Side-chain recognition at a Lon N-terminal domain

A surface that mixes exposed hydrocarbon with charged groups poses a chemical problem: a partner must cover the nonpolar patches without stripping polar groups of water and offering nothing in return. Here the surface belongs to a Lon N-terminal domain-containing protein from Actinomycetota, and the partner is a 75-residue minibinder. All structures and binding outcomes described are computed predictions, not measurements.

Target sequence: MRELPMFPLGSVLFPHMVLPLHVFEPRYRALVQDVLDGDGEFGVVLISRGHEVGGGDVRTDVGTVARVIQAEPLDEDRWFVIAVGTRRIRVEGWLPDDPYPRAEVADLDDDPVGPEIDEHLARLGPQLRRVLALQAELGQDNVPATFEFTEDPAVAGWQAAVLSPLTPYDAQQVLVTGDPVARLELVAELLSDAEETLRLQLQQEG

Starting binder: GMTFKAAIWYLSSLPAKAESGEMSKEEVEELLEFVKRLEKRMGNKKEDHPQGGPYKAKVFFETWQKVLEKLIEKF

The two are predicted to dock like this:
Amino acid sequence: MRELPMFPLGSVLFPHMVLPLHVFEPRYRALVQDVLDGDGEFGVVLISRGHEVGGGDVRTDVGTVARVIQAEPLDEDRWFVIAVGTRRIRVEGWLPDDPYPRAEVADLDDDPVGPEIDEHLARLGPQLRRVLALQAELGQDNVPATFEFTEDPAVAGWQAAVLSPLTPYDAQQVLVTGDPVARLELVAELLSDAEETLRLQLQQEG
Amino acid sequence: GMTFKAAIWYLSSLPAKAESGEMSKEEVEELLEFVKRLEKRMGNKKEDHPQGGPYKAKVFFETWQKVLEKLIEKF
């Protein structure tokens, strides 16, 4: 168990996901400086109630460690940071802010990816492509329907979650799911719901 | 056209490949030119992100260009 600077956010960070941050609030500028002076890592959790800026939030207890790739000062009072999600964590206890949120955290081990994951990814791919195509017809931002998963099935599983149009609540449920097969089954169920909703929207707009 | 979310996703897998030597200098240079084209096309779009209010997407793309330029120098 270790102490980690924490950055509660309005969205879920998955492993292997890029996180761009525009940092202007003094407490979070202090976080960036301490992270850069340290091991380059901070934790991300979803704000389940409240707002990212201004404090007074309610937070989830499973999150992801972000590792800073690049940090640029934009001017005297702002940073732009690019980080990448690495490993999942559980918050064991929150510490007093100083001046940014801090927590004692424990790593959540990834379950090994078995050979059956390939079958789930093969079925999920066409499903996700249909949702992406529907989003494109409605003018919604997302990746092209011609996307391809990376070769590593463990990473591809997280990529599927990243690309799926999930609410923060649903994304959090995906993040919490430690079994890769169960995680993909949940994503598939959520994509089915999204496809149905998008088709209804397209009919009503068309 | 490629959206901002699509650009972030496409770019997210590439630093590990480049650091491991799985990308040639020429491939990183091609990626740099691609990011420059994305900046031209969508740099004025405003994005929200977890810490702050809106920023122009060009800041993200300019920051990635610096990452890629540093990587090219290491070849």

The binder's first helix lies against target Val18, Val143, Phe147 and Leu163. A binder loop passes target His22, and the third helix crosses strands bearing target Glu72, Leu74, Phe80 and Ile82. Each candidate is made from the running best, initially the starting binder, and compared with it.

The first candidate combines I8F, H49M and V67T, and predicted binding is reduced. Originally, binder Ile8 touches target Val18, His49 hydrogen-bonds to the backbone of target His22, and Val67 rests on target Ile69 and Gln70. The candidate has no reliable pose, and no single replacement can be blamed. All three are dropped.

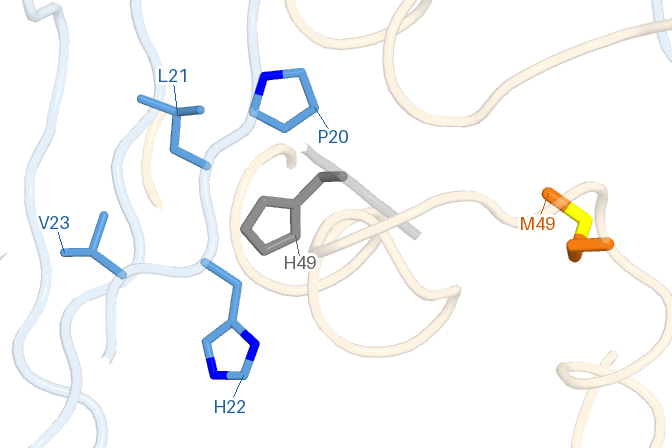
H49M, overlaid on the earlier pose near target Leu21 and His22, with the old side chain gray, the new one orange and target residues blue. Here and below, any dashes link polar atoms that lie close in one sampled model; the text counts only contacts that most of the models share.

W64Q, in the third helix, is also computed to be unfavorable. Binder Trp64 leans on target Ile82, whereas the glutamine variant cannot be placed with confidence. A polar amide is probably a poor substitute for a ring against this hydrocarbon, and tryptophan stays.

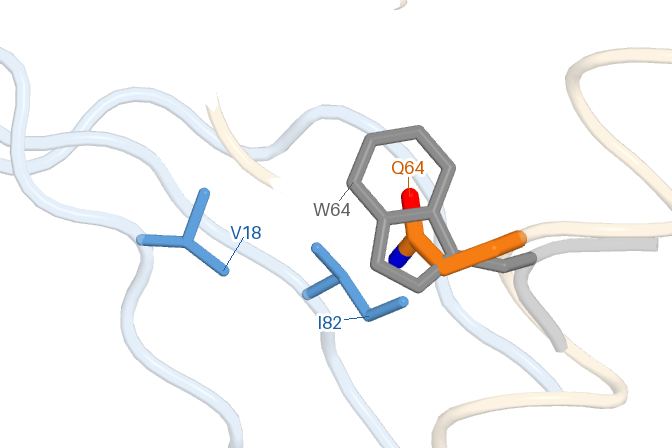
W64Q, overlaid on the earlier pose beside target Val18 and Ile82.

With H49F in the loop, predicted binding is improved. The binder gives up the histidine's hydrogen bond and its contact with target Leu21, but Phe49 still touches target His22 and reaches Pro20 and Phe80. Nonpolar packing against those two rings plausibly outweighs the loss. This candidate becomes the running best.

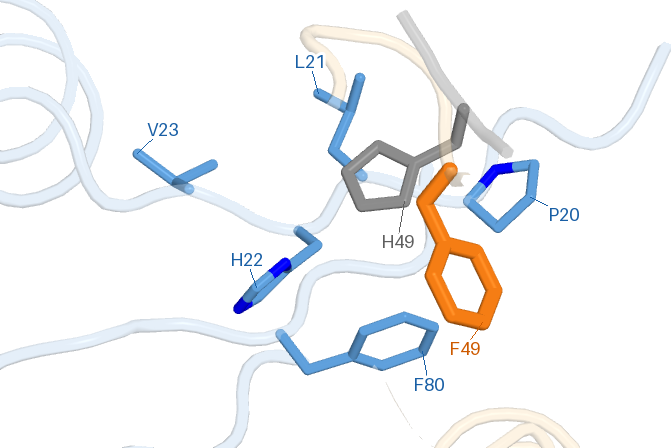
H49F among target Pro20, Leu21, His22 and Phe80.

W9Y, in the first helix, is expected to give a much weaker binder. In the running best, Trp9 covers target Val143, Leu163 and Ser164; with tyrosine, no dependable arrangement emerges. An aromatic ring alone is apparently not enough here, and the replacement is discarded.

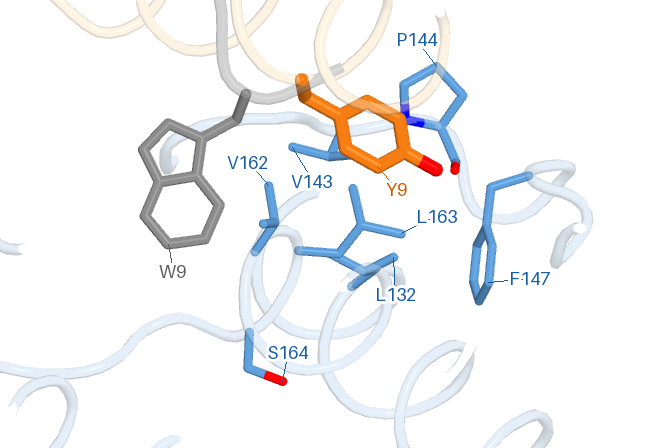
W9Y, overlaid on the earlier pose near target Val143, Leu163 and Ser164.

Predicted binding is greatly reduced by the loop replacement Y55R. Binder Tyr55 lies against target His22, Leu74 and Arg78. The new pose is uncertain, but bringing a positive charge toward target Arg78 and nonpolar Leu74 could be costly. The running best stands.

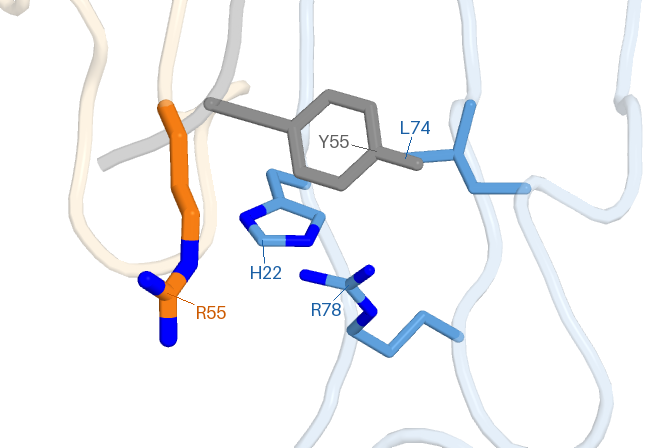
Y55R with target His22, Leu74 and Arg78.

V59N, in the third helix, is computed to be strongly unfavorable. Binder Val59 nestles against target Leu74 and Phe80, whose side chains cannot hydrogen-bond to an amide. That mismatch is a likely cause, although the variant yields no trustworthy geometry. Valine is retained.

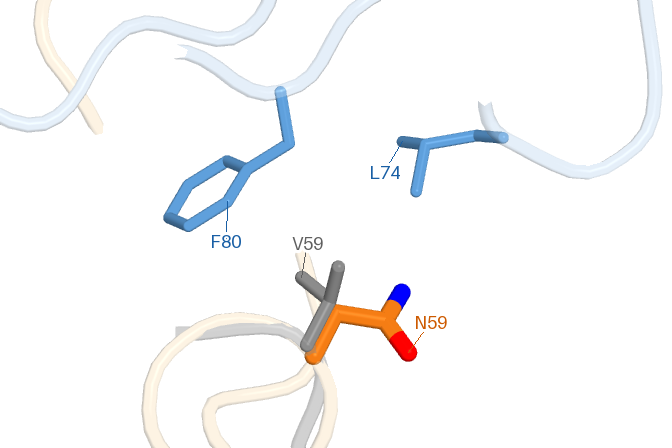
V59N beside target Leu74 and Phe80.

The candidate carrying Y55I is expected to be a stronger binder. Of the tyrosine's target partners, Ile55 keeps only His22, but binder Pro50 and Gln51 gain main-chain hydrogen bonds to that residue's backbone. Meanwhile binder Phe49 loses touch with it, and binder Glu19 loses a salt bridge to target Arg67. The compact, branched side chain may let the loop settle more closely. Y55I is carried forward.

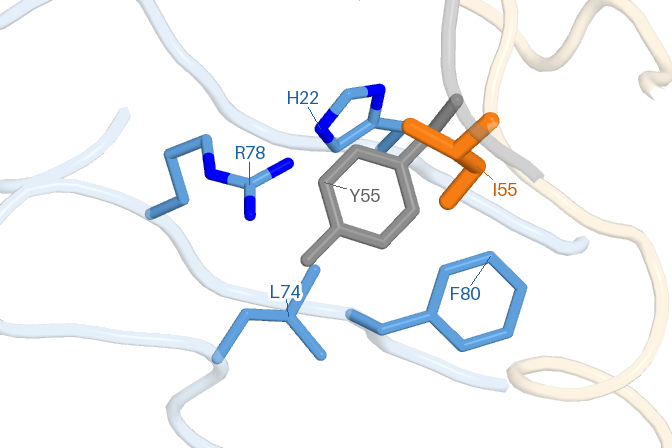
Y55I with target His22, Leu74, Arg78 and Phe80.

G52Y, in the same loop, reduces predicted binding. Binder Gly52 only grazes target His22, and tyrosine merely brushes His22 and Phe24. Contacts gained elsewhere, including the restored salt bridge to target Arg67, do not compensate. The loop may need the backbone freedom of glycine, which is kept.

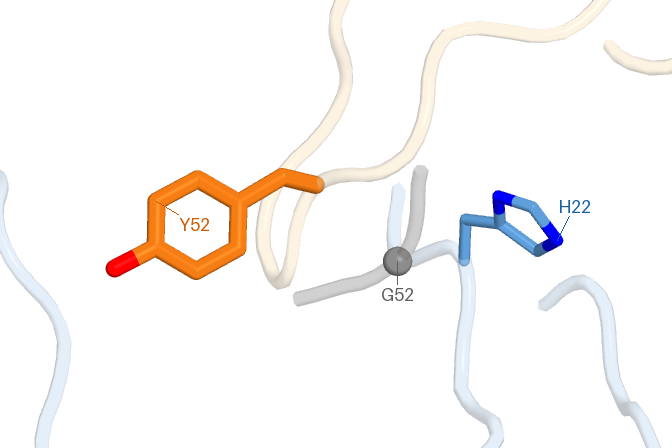
G52Y beside target His22.

Together, A6T, I55L and K66H are computed to be highly unfavorable. Beforehand, binder Ala6 skims the target loop from Asp141 to Pro144, Ile55 meets target His22, and Lys66 forms a salt bridge with target Glu72. Removing that charge pair could matter, but the pose is unresolved and the effects cannot be separated. None is adopted.

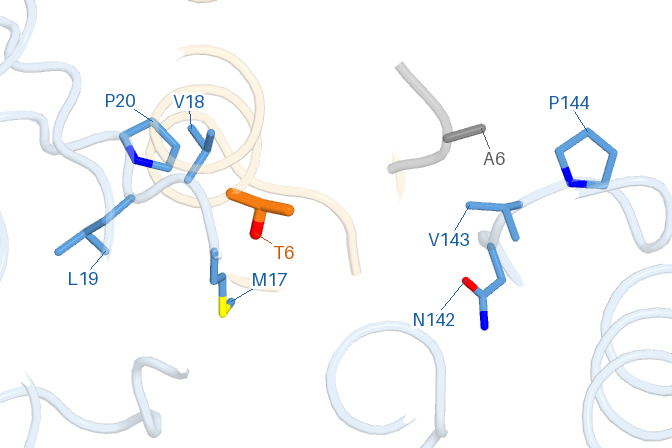
A6T, overlaid on the earlier pose near target Asn142, Val143 and Pro144.

F49M is expected to make a weaker binder. Methionine reaches the same target residues, Pro20 and Phe80, but binder Pro50 loses its backbone hydrogen bond to target His22, even as the loop gains other packing. A rigid ring may position this loop better than a flexible chain, and Phe49 remains.

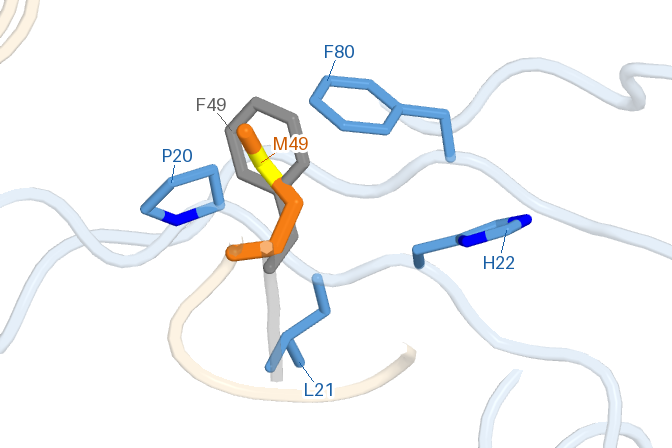
F49M among target Pro20, Leu21, His22 and Phe80.

With S13K in the first helix, predicted binding is essentially unchanged. Binder Ser13 makes only glancing contact with target Gln159, while lysine hydrogen-bonds to the backbone of target Glu148. Binder Trp9 also trades target Phe147 for Gln159. Gains and losses may cancel, and the replacement is set aside.

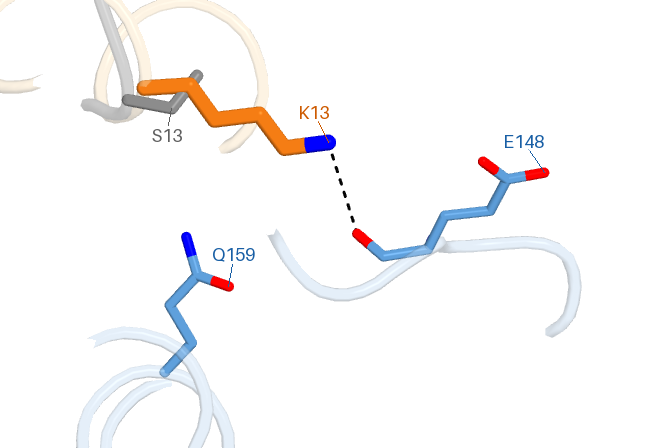
S13K with target Glu148 and Gln159.

W9K is computed to be favorable. The tryptophan's packing against target Val143, Phe147 and Leu163 gives way to a salt bridge with target Asp141. Binder Met2 and Ala6 gain contacts with target Pro144 and Asn142, respectively, and Ser12 hydrogen-bonds to the backbone of target Val18, although binder Lys5 leaves Asp141. Charge pairing and a reseated helix seem to repay the lost ring. Lys9 joins the running best.

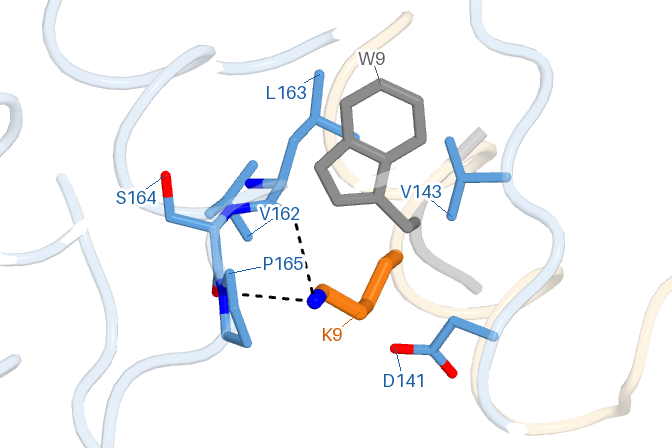
W9K near target Asp141, Val143 and Leu163, with the old binder overlaid on the new pose.

Predicted binding is improved by S13V. In the current running best, Ser13 touches target Gln159 and Leu163 and bonds to Gln159 through its own backbone. Valine preserves these interactions and adds target Phe147 and Val162, while binder Tyr10 also reaches Phe147. A small hydrocarbon appears to suit this largely nonpolar patch better than a hydroxyl. The replacement is kept.

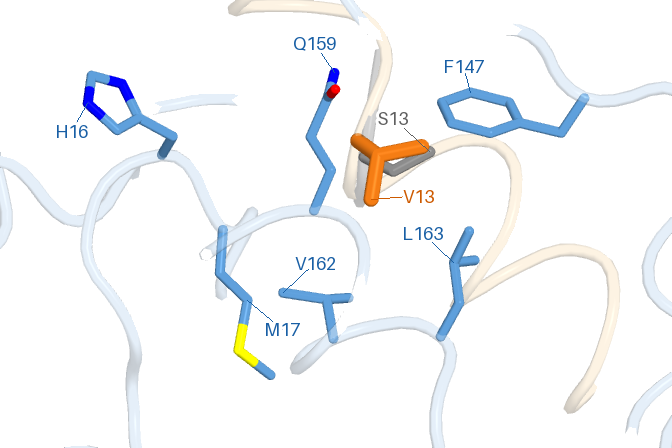
S13V among target Phe147, Gln159, Val162 and Leu163.

W64F leaves predicted binding about the same. Binder Trp64 spans target Val18 and Ile82, whereas phenylalanine touches only Ile82. Taken with the glutamine result, this suggests that nonpolar cover for Ile82 matters more than ring size. The running best keeps tryptophan.

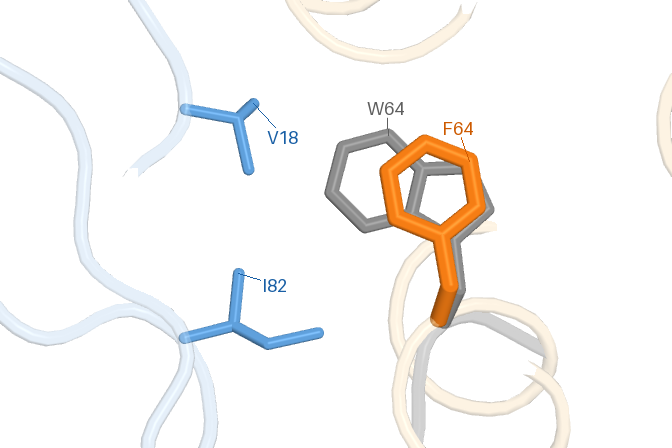
W64F beside target Val18 and Ile82.

The candidate combining P15L, W64F and L71I is expected to be a stronger binder. In the first helix, Pro15 rests on target Val18, while leucine only grazes target Val18, Ile69 and Val84. Binder Phe64 again meets target Ile82, and position 71 in the third helix has no lasting target contact before or after. Elsewhere, binder Ile8 gains target Pro20 and Lys9 gains target Val162, but Val13 loses target Phe147. These contacts do not clearly explain the result. Since W64F alone is neutral, the gain presumably involves one or both of its companions. All three are retained.

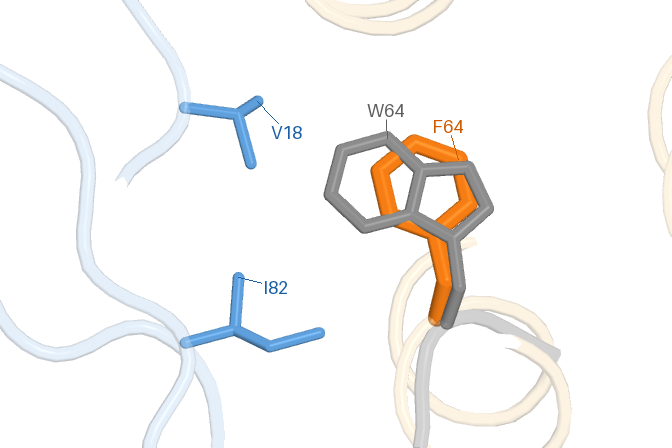
W64F within the combined candidate, beside target Val18 and Ile82.

This candidate is the best overall. It carries W9K, S13V, P15L, H49F, Y55I, W64F and L71I, has a confidently modelled interface, and is predicted to bind far better than the start.

Final sequence: GMTFKAAIKYLSVLLAKAESGEMSKEEVEELLEFVKRLEKRMGNKKEDFPQGGPIKAKVFFETFQKVLEKIIEKF

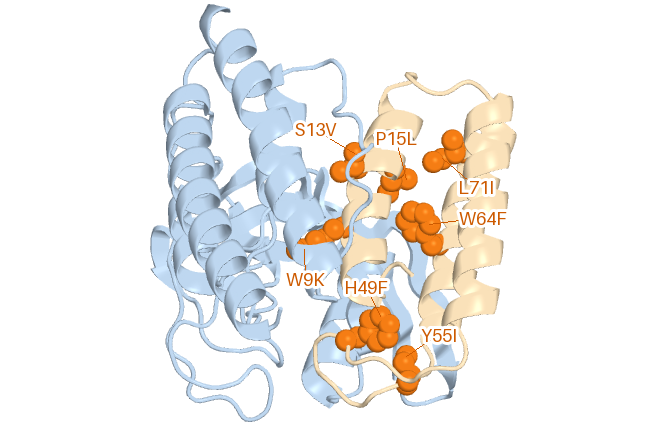
The whole final complex, with the target pale blue, the binder pale orange and side chains that differ from the start as orange spheres.

The predictions favor a binder that engages three parts of this target. On the first helix, they favor lysine at position 9, pairing with target Asp141 while lying along Val143, Val162 and Leu163, and a small nonpolar residue at 13 against target Gln159 and Leu163. In the loop, they favor phenylalanine at 49 against target Pro20 and Phe80, glycine at 52 and isoleucine at 55, with the binder's backbone hydrogen-bonding to target His22. On the third helix, they favor nonpolar cover for the target's strands: valine at 59 over Leu74 and Phe80, and either tryptophan or phenylalanine at 64 over Ile82. Binder Phe60, Thr63 and Lys66 also contact this face, though their individual contributions are untested. The choices predicted to be worth avoiding are polar amides at binder positions 59 and 64, arginine at 55, methionine in place of phenylalanine at 49, and tyrosine at 9 or 52.